User: The target is an ABC transporter ATP-binding protein from Bacillota: MLSKAQVVKTRKAIERLYTHTCTVVIKQKVKKADHSTSFTETKLFENQPCRLSFSNVSVVNEISHASLKEQEVKLFISPEINIEEGSKIIVNHDGIESLFSKSGIPAVYPTHQEIKLDVFKDWA

The starting nanobody, numbered sequentially along its chain, is: QVQLQESGGGLVQAGDSLRLSCAASGRTISIYAVGWFRQAPGKEREFVAGIAINGDDTHYADFVKGRFTISRDNVKNTVYLQMNSLKPEDTAVYYCAAARYLNVPLGAEDYDYWGQGTQVTVSS

Co-folded model of the target and the binder:
């Protein structure tokens, strides 16, 4: 466990690696005066410093006992940025814009959080 | 999914005040519009007050006439209904409800998540 002072120093060091930006968007309903419903996209967080990371992981197939390799995409971002299920996560990384959705439960630490990502296909 | 639990109801005298709480769990309340509804025996559930994700965007039923104040505390994941100058006609079960809306919908049918309700009884 890091002290509060050590958390601040460690967090600053990690955040120096955040050379990408992240925009988090949700889809919401809007009730119009005529009682009809429309939809809008709301930016909850815009251009937040982050790091997009790719890694290979081994996955064991329980039926065949074979080891499979998959690419895991992770987002490293400030632990205060709360990303809800169903959000569109827009990452600008080195001049490339990629769209993701959140996969699973974030690993949250005092210094950062790590969020597994899937490719964004459609609003849920 | 977001789960809601009301508290703070009870038996009071006319002119008294109560504060109802709507505690959210499972998800953050911050992306939901929240409404308070009430239902007296033999009556339909009716809108009382609502608050958008922008905590300054509030709406009140006409019968409230400035007696009630809705507020939200996203850090505590809770929405409050401060009820002042209570009248016997305010006697009802009070429900909080949440919807994925940018603004405040007024119809109960627009809200997807509901609490179990808390009884408020105002004696004369």
């Amino acid at each position: 466990m890091l002290s509060k002072a050590q958390v601040v120093k460690t967090r600053k060091a990690i955040e120096r690696l955040y050379t990408h930006t992240c925009t988090v968007v949700i889809k919401q309903k809007v009730k119009k005066a005529d009682h009809s419903t429309s939809f809008t996209e709301t930016k909850l967080f815009e251009n937040q410093p982050c790091r997009l990371s790719f890694s290979n992981v081994s996955v064991v197939n329980e039926i065949s006992h074979a080891s499979l390799k998959e690419q895991e995409v992770k987002l490293f971002i400030s632990p205060e940025i709360n990303i809800e299920e169903g959000s569109k996560i827009i990452v600008n990384h080195d001049g490339i814009e990629s769209l993701f959705s959140k996969s699973g439960i974030p690993a949250v630490y005092p210094t950062h959080q790590e969020i597994k990502l899937d490719v964004f296909k459609d609003w849920a | 999914q977001v789960q809601l639990q009301e508290s703070g109801g009870g038996l009071v005298q006319a002119g008294d005040s109560l504060r109802l709480s709507c505690a959210a769990s499972g998800r953050t309340i911050s992306i939901y519009a929240v409404g308070w509804f009430r239902q007296a025996p033999g009556k339909e559930r009716e809108f009382v007050a609502g608050i958008a994700i922008n905590g300054d965007d509030t709406h009140y039923a006409d019968f409230v006439k400035g007696r009630f104040t809705i507020s939200r505390d996203n850090v505590k994941n809770t929405v409050y209904l401060q009820m002042n100058s209570l009248k016997p006609e305010d006697t009802a079960v009070y429900y909080c409800a949440a919807a994925r809306y940018l603004n405040v919908p007024l119809g109960a049918e627009d809200y997807d998540y509901w609490g179990q309700g808390t009884q408020v009884t105002v004696s004369s």

Model: All structures and binding effects here are model predictions, and experiments might show something different.

User: What does I31T+L102Q+P105D do to the nanobody? Its I31 contacts target I26, Q28, L44 and E84, L102 contacts target Q28, K29, V30 and T40, and P105 grazes target K31.

Model: Predicted affinity is about unchanged, so the starting sequence remains the working design. T31 loses Q28 and L44, Q102 loses T40, and D105 makes no lasting contact. New bonds from binder T28 to E84 and binder E109 to K31 may compensate.

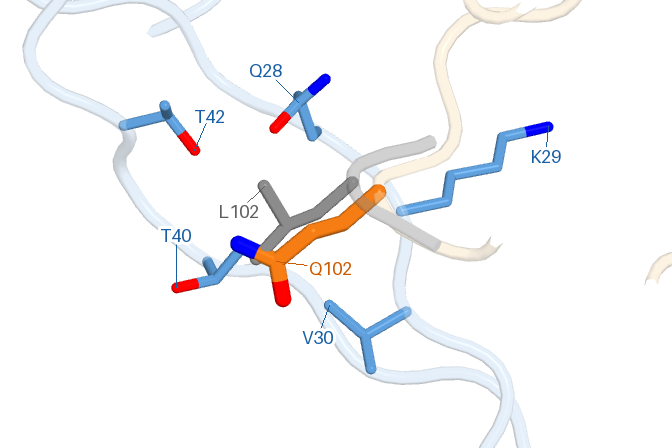
L102Q beside target Q28, V30 and T40, with the old side chain gray, the new one orange and target residues blue. In every panel, a dashed line is a polar contact in that particular model; only those that persist from model to model count as bonds in the text.

User: And I53V+L102Y+D110S? Binder I53 grazes Q28, L102 lies against V30 and T40, and D110 forms a salt bridge with K31.

Model: This is a much poorer predicted binder, with no reliable pose to inspect. Serine cannot keep the charge pair, and tyrosine may crowd position 102.

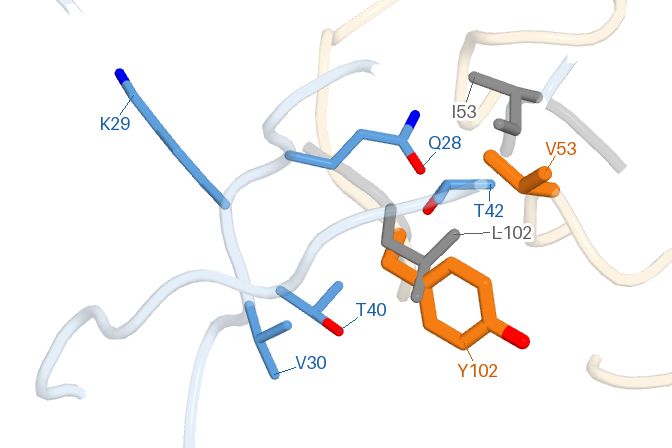
L102Y and I53V near target Q28, V30 and T42.

User: What about N103F+P105E+D112F? Binder N103 touches V30 and hydrogen-bonds to K31's backbone, P105 brushes K31, and D112 has no regular partner.

Model: Predicted affinity falls sharply, and the placement becomes uncertain. Phenylalanine lacks asparagine's hydrogen-bonding amide, which may contribute.

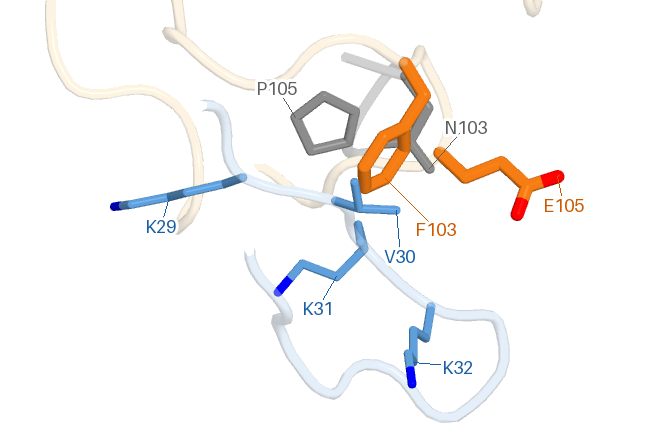
N103F and P105E overlaid on the working design's pose, near target V30 and K31.

User: How does I53K+Y101R+L102R fare? Binder Y101 rests on K29, V30 and K31, while I53 and L102 meet Q28.

Model: It is predicted to impair binding severely, and no dependable pose emerges. The added positive charges plausibly repel this lysine-rich target strand.

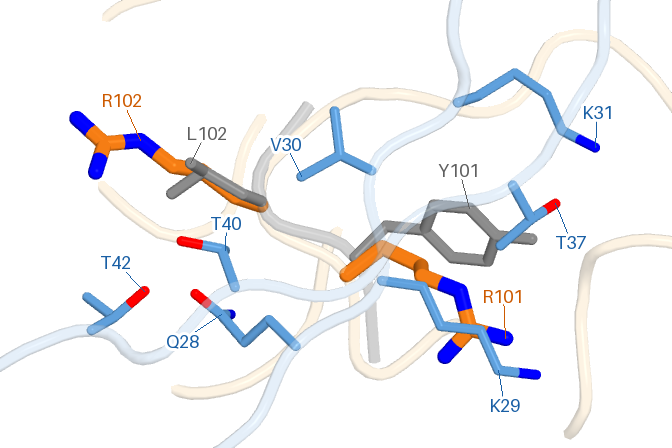
L102R and Y101R overlaid on the working design's pose, near target K29, V30 and K31.

User: Consider I31V+R100Q+D110N. Binder I31 sits against I26, L44 and E84, R100 pairs backbones with K29, and D110 pairs charges with K31.

Model: This design is a poorer predicted binder. V31 and Q100 keep the old contacts, but N110 offers K31 only a hydrogen bond, making the lost salt bridge the likeliest cause.

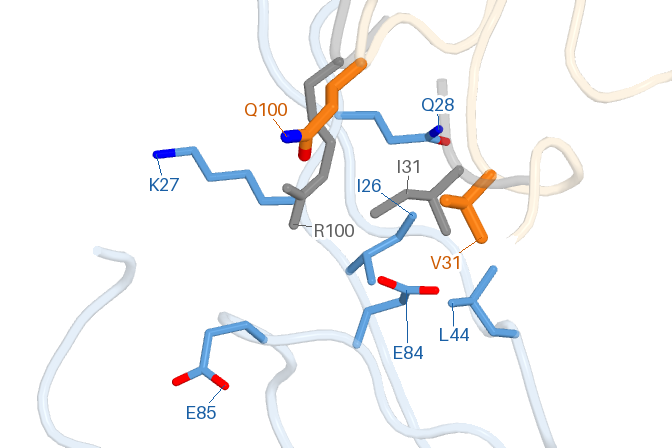
I31V and R100Q near target I26, L44 and E84.

User: And I31V+I53A+R100L? Binder I31 and I53 both reach Q28, and R100 holds K29 through its backbone.

Model: Predicted affinity stays about level, and the changes are not kept. L100 adds contact with Q28, A53 still grazes it, and binder R27 and T28 engage E84. However, V31 loses E84 and binder L102 loses T40, so gains and losses may cancel.

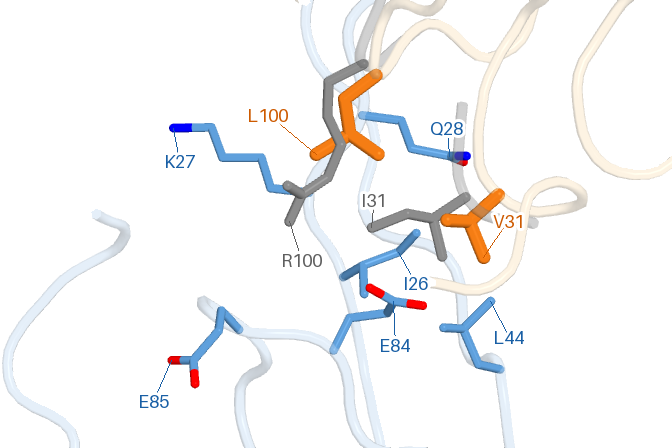
I31V and R100L near target I26, Q28 and E84.

User: What happens with T28S+Y101W+L102F? Binder T28 touches E84, while Y101 and L102 cover the strand around V30.

Model: The result is a far poorer predicted binder without a trustworthy pose. Larger neighboring rings may not fit against the strand.

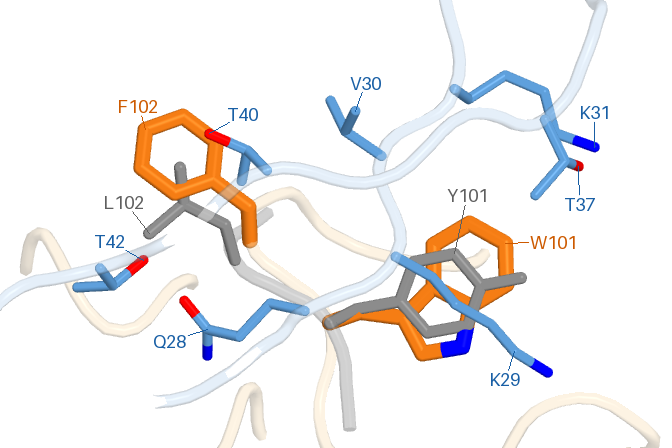
L102F and Y101W near target K29, V30 and K31.

User: How about Y101N+P105L+D110Y? All three original residues meet target K31, though P105 only just.

Model: Predicted affinity drops steeply, leaving the pose unresolved. Removing both the ring and the negative charge probably deprives K31 of its main partners.

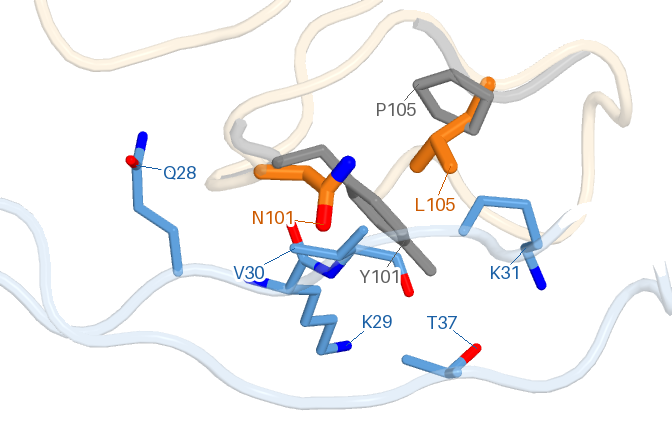
Y101N and P105L overlaid on the working design's pose, near target V30 and K31.

User: And I31V+Y101D+N103D? Binder I31 lies on I26 and L44, and Y101 and N103 share V30 and K31.

Model: These changes are predicted to impair binding greatly, with no convincing pose. I31V appears in an earlier design that holds level, so suspicion falls on the aspartates. Their charge may not replace the tyrosine's broad surface, even beside lysines.

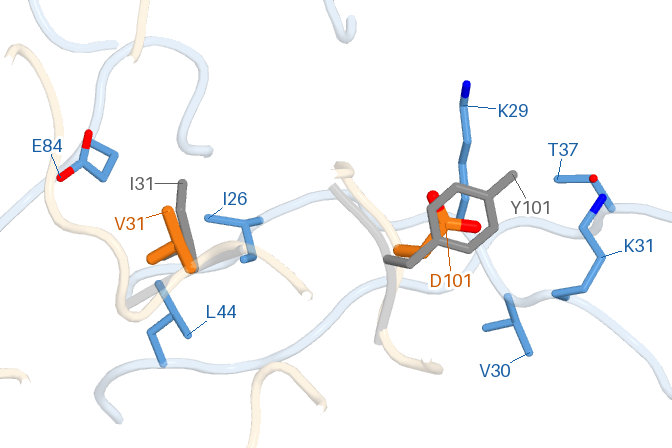
I31V and Y101D overlaid on the working design's pose, near target I26, K29 and K31.

User: What does I53A+R100L+V104I do? Binder I53 skims Q28, R100 bonds to K29's backbone, and V104 has no consistent contact.

Model: It is a better predicted binder and becomes the working design. L100 keeps the backbone bond and leans on Q28, A53 still skims Q28, and binder T28 gains hydrogen bonds to target N82 and E84. I104 has no steady partner. Compared with I31V+I53A+R100L, the advantage seems to come from keeping I31, adding I104, or both.

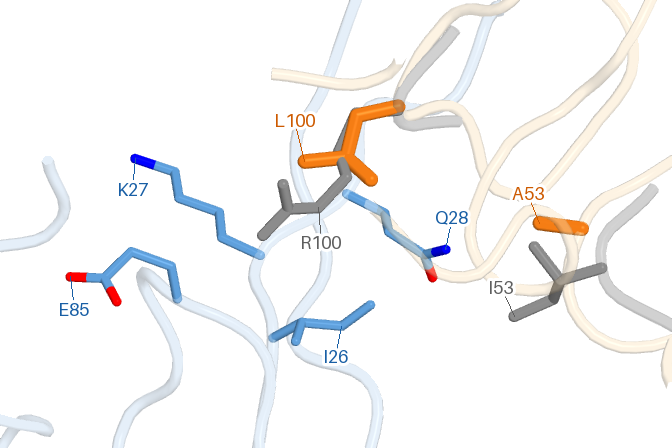
R100L and I53A near target K27 and Q28.

User: From there, what about T28G+A53F+L102A? Binder T28 bonds to N82 and E84, A53 hardly reaches Q28, and L102 contacts Q28, K29, V30 and T40.

Model: Predicted affinity rises, and this becomes the working design. F53 settles against Q28 and T42. A102 keeps Q28 and the backbone bond to K29 but gives up V30 and T40, while G28 has no lasting contact. The new ring may outweigh those losses, perhaps using room left by the smaller alanine.

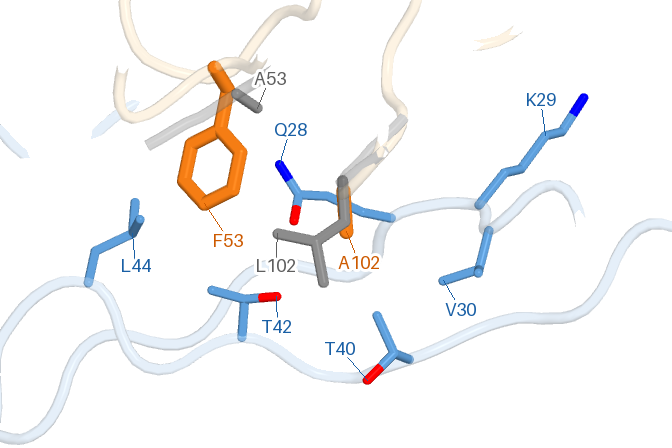
L102A and A53F near target Q28, T40 and T42.

User: And F53L+P105D+D110Q? Binder F53 lies on Q28 and T42, P105 brushes K31, and D110 forms the salt bridge.

Model: This is a much poorer predicted binder whose position is uncertain. Losing the ring and the charge pair could each matter.

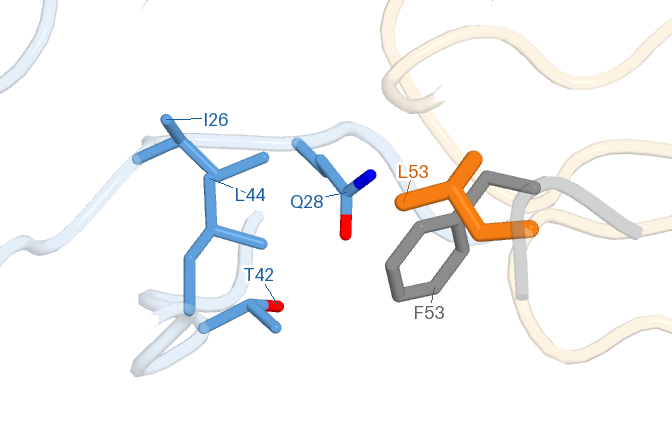
F53L overlaid on the working design's pose, near target Q28 and T42.

User: How does R27K+L100H+A102E fare? Binder R27 touches E85 and bonds to its backbone, while L100 and A102 contact Q28 and pair backbones with K29.

Model: Predicted affinity falls a long way. H100 and E102 pair with K31 instead of K29, and binder K27 merely grazes E84. The loop seems to slide along the strand, perhaps because these polar replacements suit the Q28 surface less well.

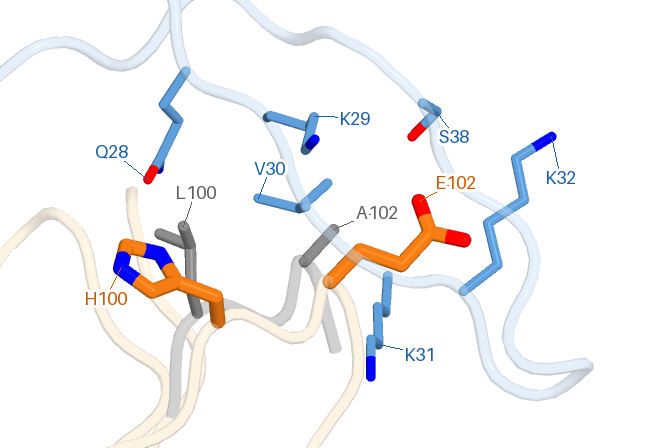
A102E and L100H near target K29 and K31, with the old binder overlaid on the new pose.

User: What about F53W+Y101L+D110P? Binder F53 covers Q28 and T42, Y101 spans K29 to K31 and now T37, and D110 pairs with K31.

Model: The combination is predicted to impair binding heavily and yields no reliable pose. Tryptophan may be too bulky, leucine lacks the flat ring, and proline has no charge.

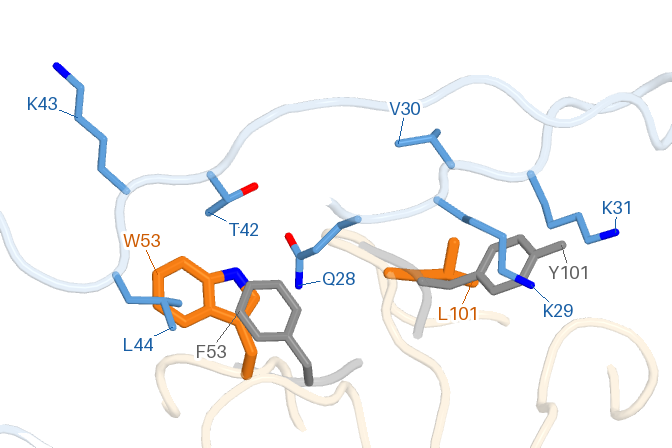
Y101L and F53W near target Q28, K31 and T42.

User: And G28A+F53L+Y101K? Binder G28 has no steady partner, F53 meets Q28 and T42, and Y101 lies along K29 to K31.

Model: It is a far poorer predicted binder with an unsettled pose. Both rings go, and the new lysine may repel the target's own.

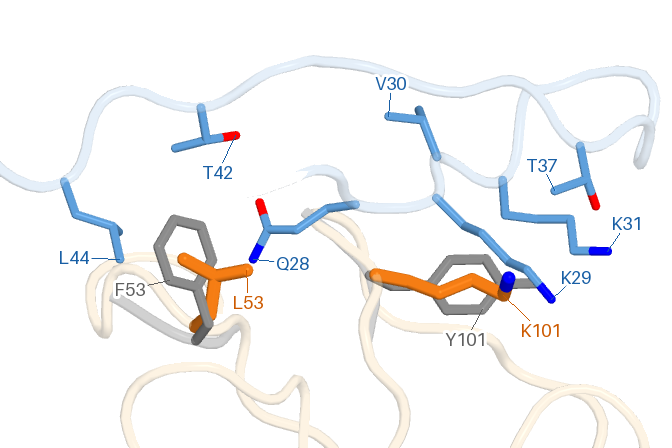
Y101K and F53L overlaid on the working design's pose, near target Q28, K29 and K31.

User: Which design is best overall, and what does this target want?

Model: The best carries T28G+I53F+R100L+L102A+V104I. It is a far better predicted binder than the start, with moderate confidence in its interface: QVQLQESGGGLVQAGDSLRLSCAASGRGISIYAVGWFRQAPGKEREFVAGIAFNGDDTHYADFVKGRFTISRDNVKNTVYLQMNSLKPEDTAVYYCAAALYANIPLGAEDYDYWGQGTQVTVSS

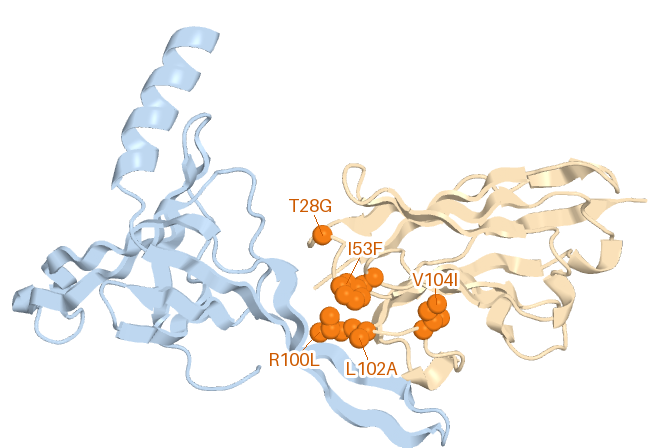
The final complex, with the target pale blue, the binder pale orange and changed side chains as orange spheres.

The predictions favor a CDR3 loop that pairs with target K29 through the backbone at positions 100 and 102, with leucine and alanine there against Q28. Target V30 and K31 suit the ring of Y101 and the amide of N103, and K31 suits the negative charge of D110. Outside that loop, the predictions favor phenylalanine at 53 on Q28 and T42, and I31 on I26, L44 and E84, while R27 reaches E85.

They disfavor replacing Y101, N103 or D110, placing aromatic or charged residues at 102, and crowding positive charge against the target's lysines. Since every design combines changes, these preferences remain inferences.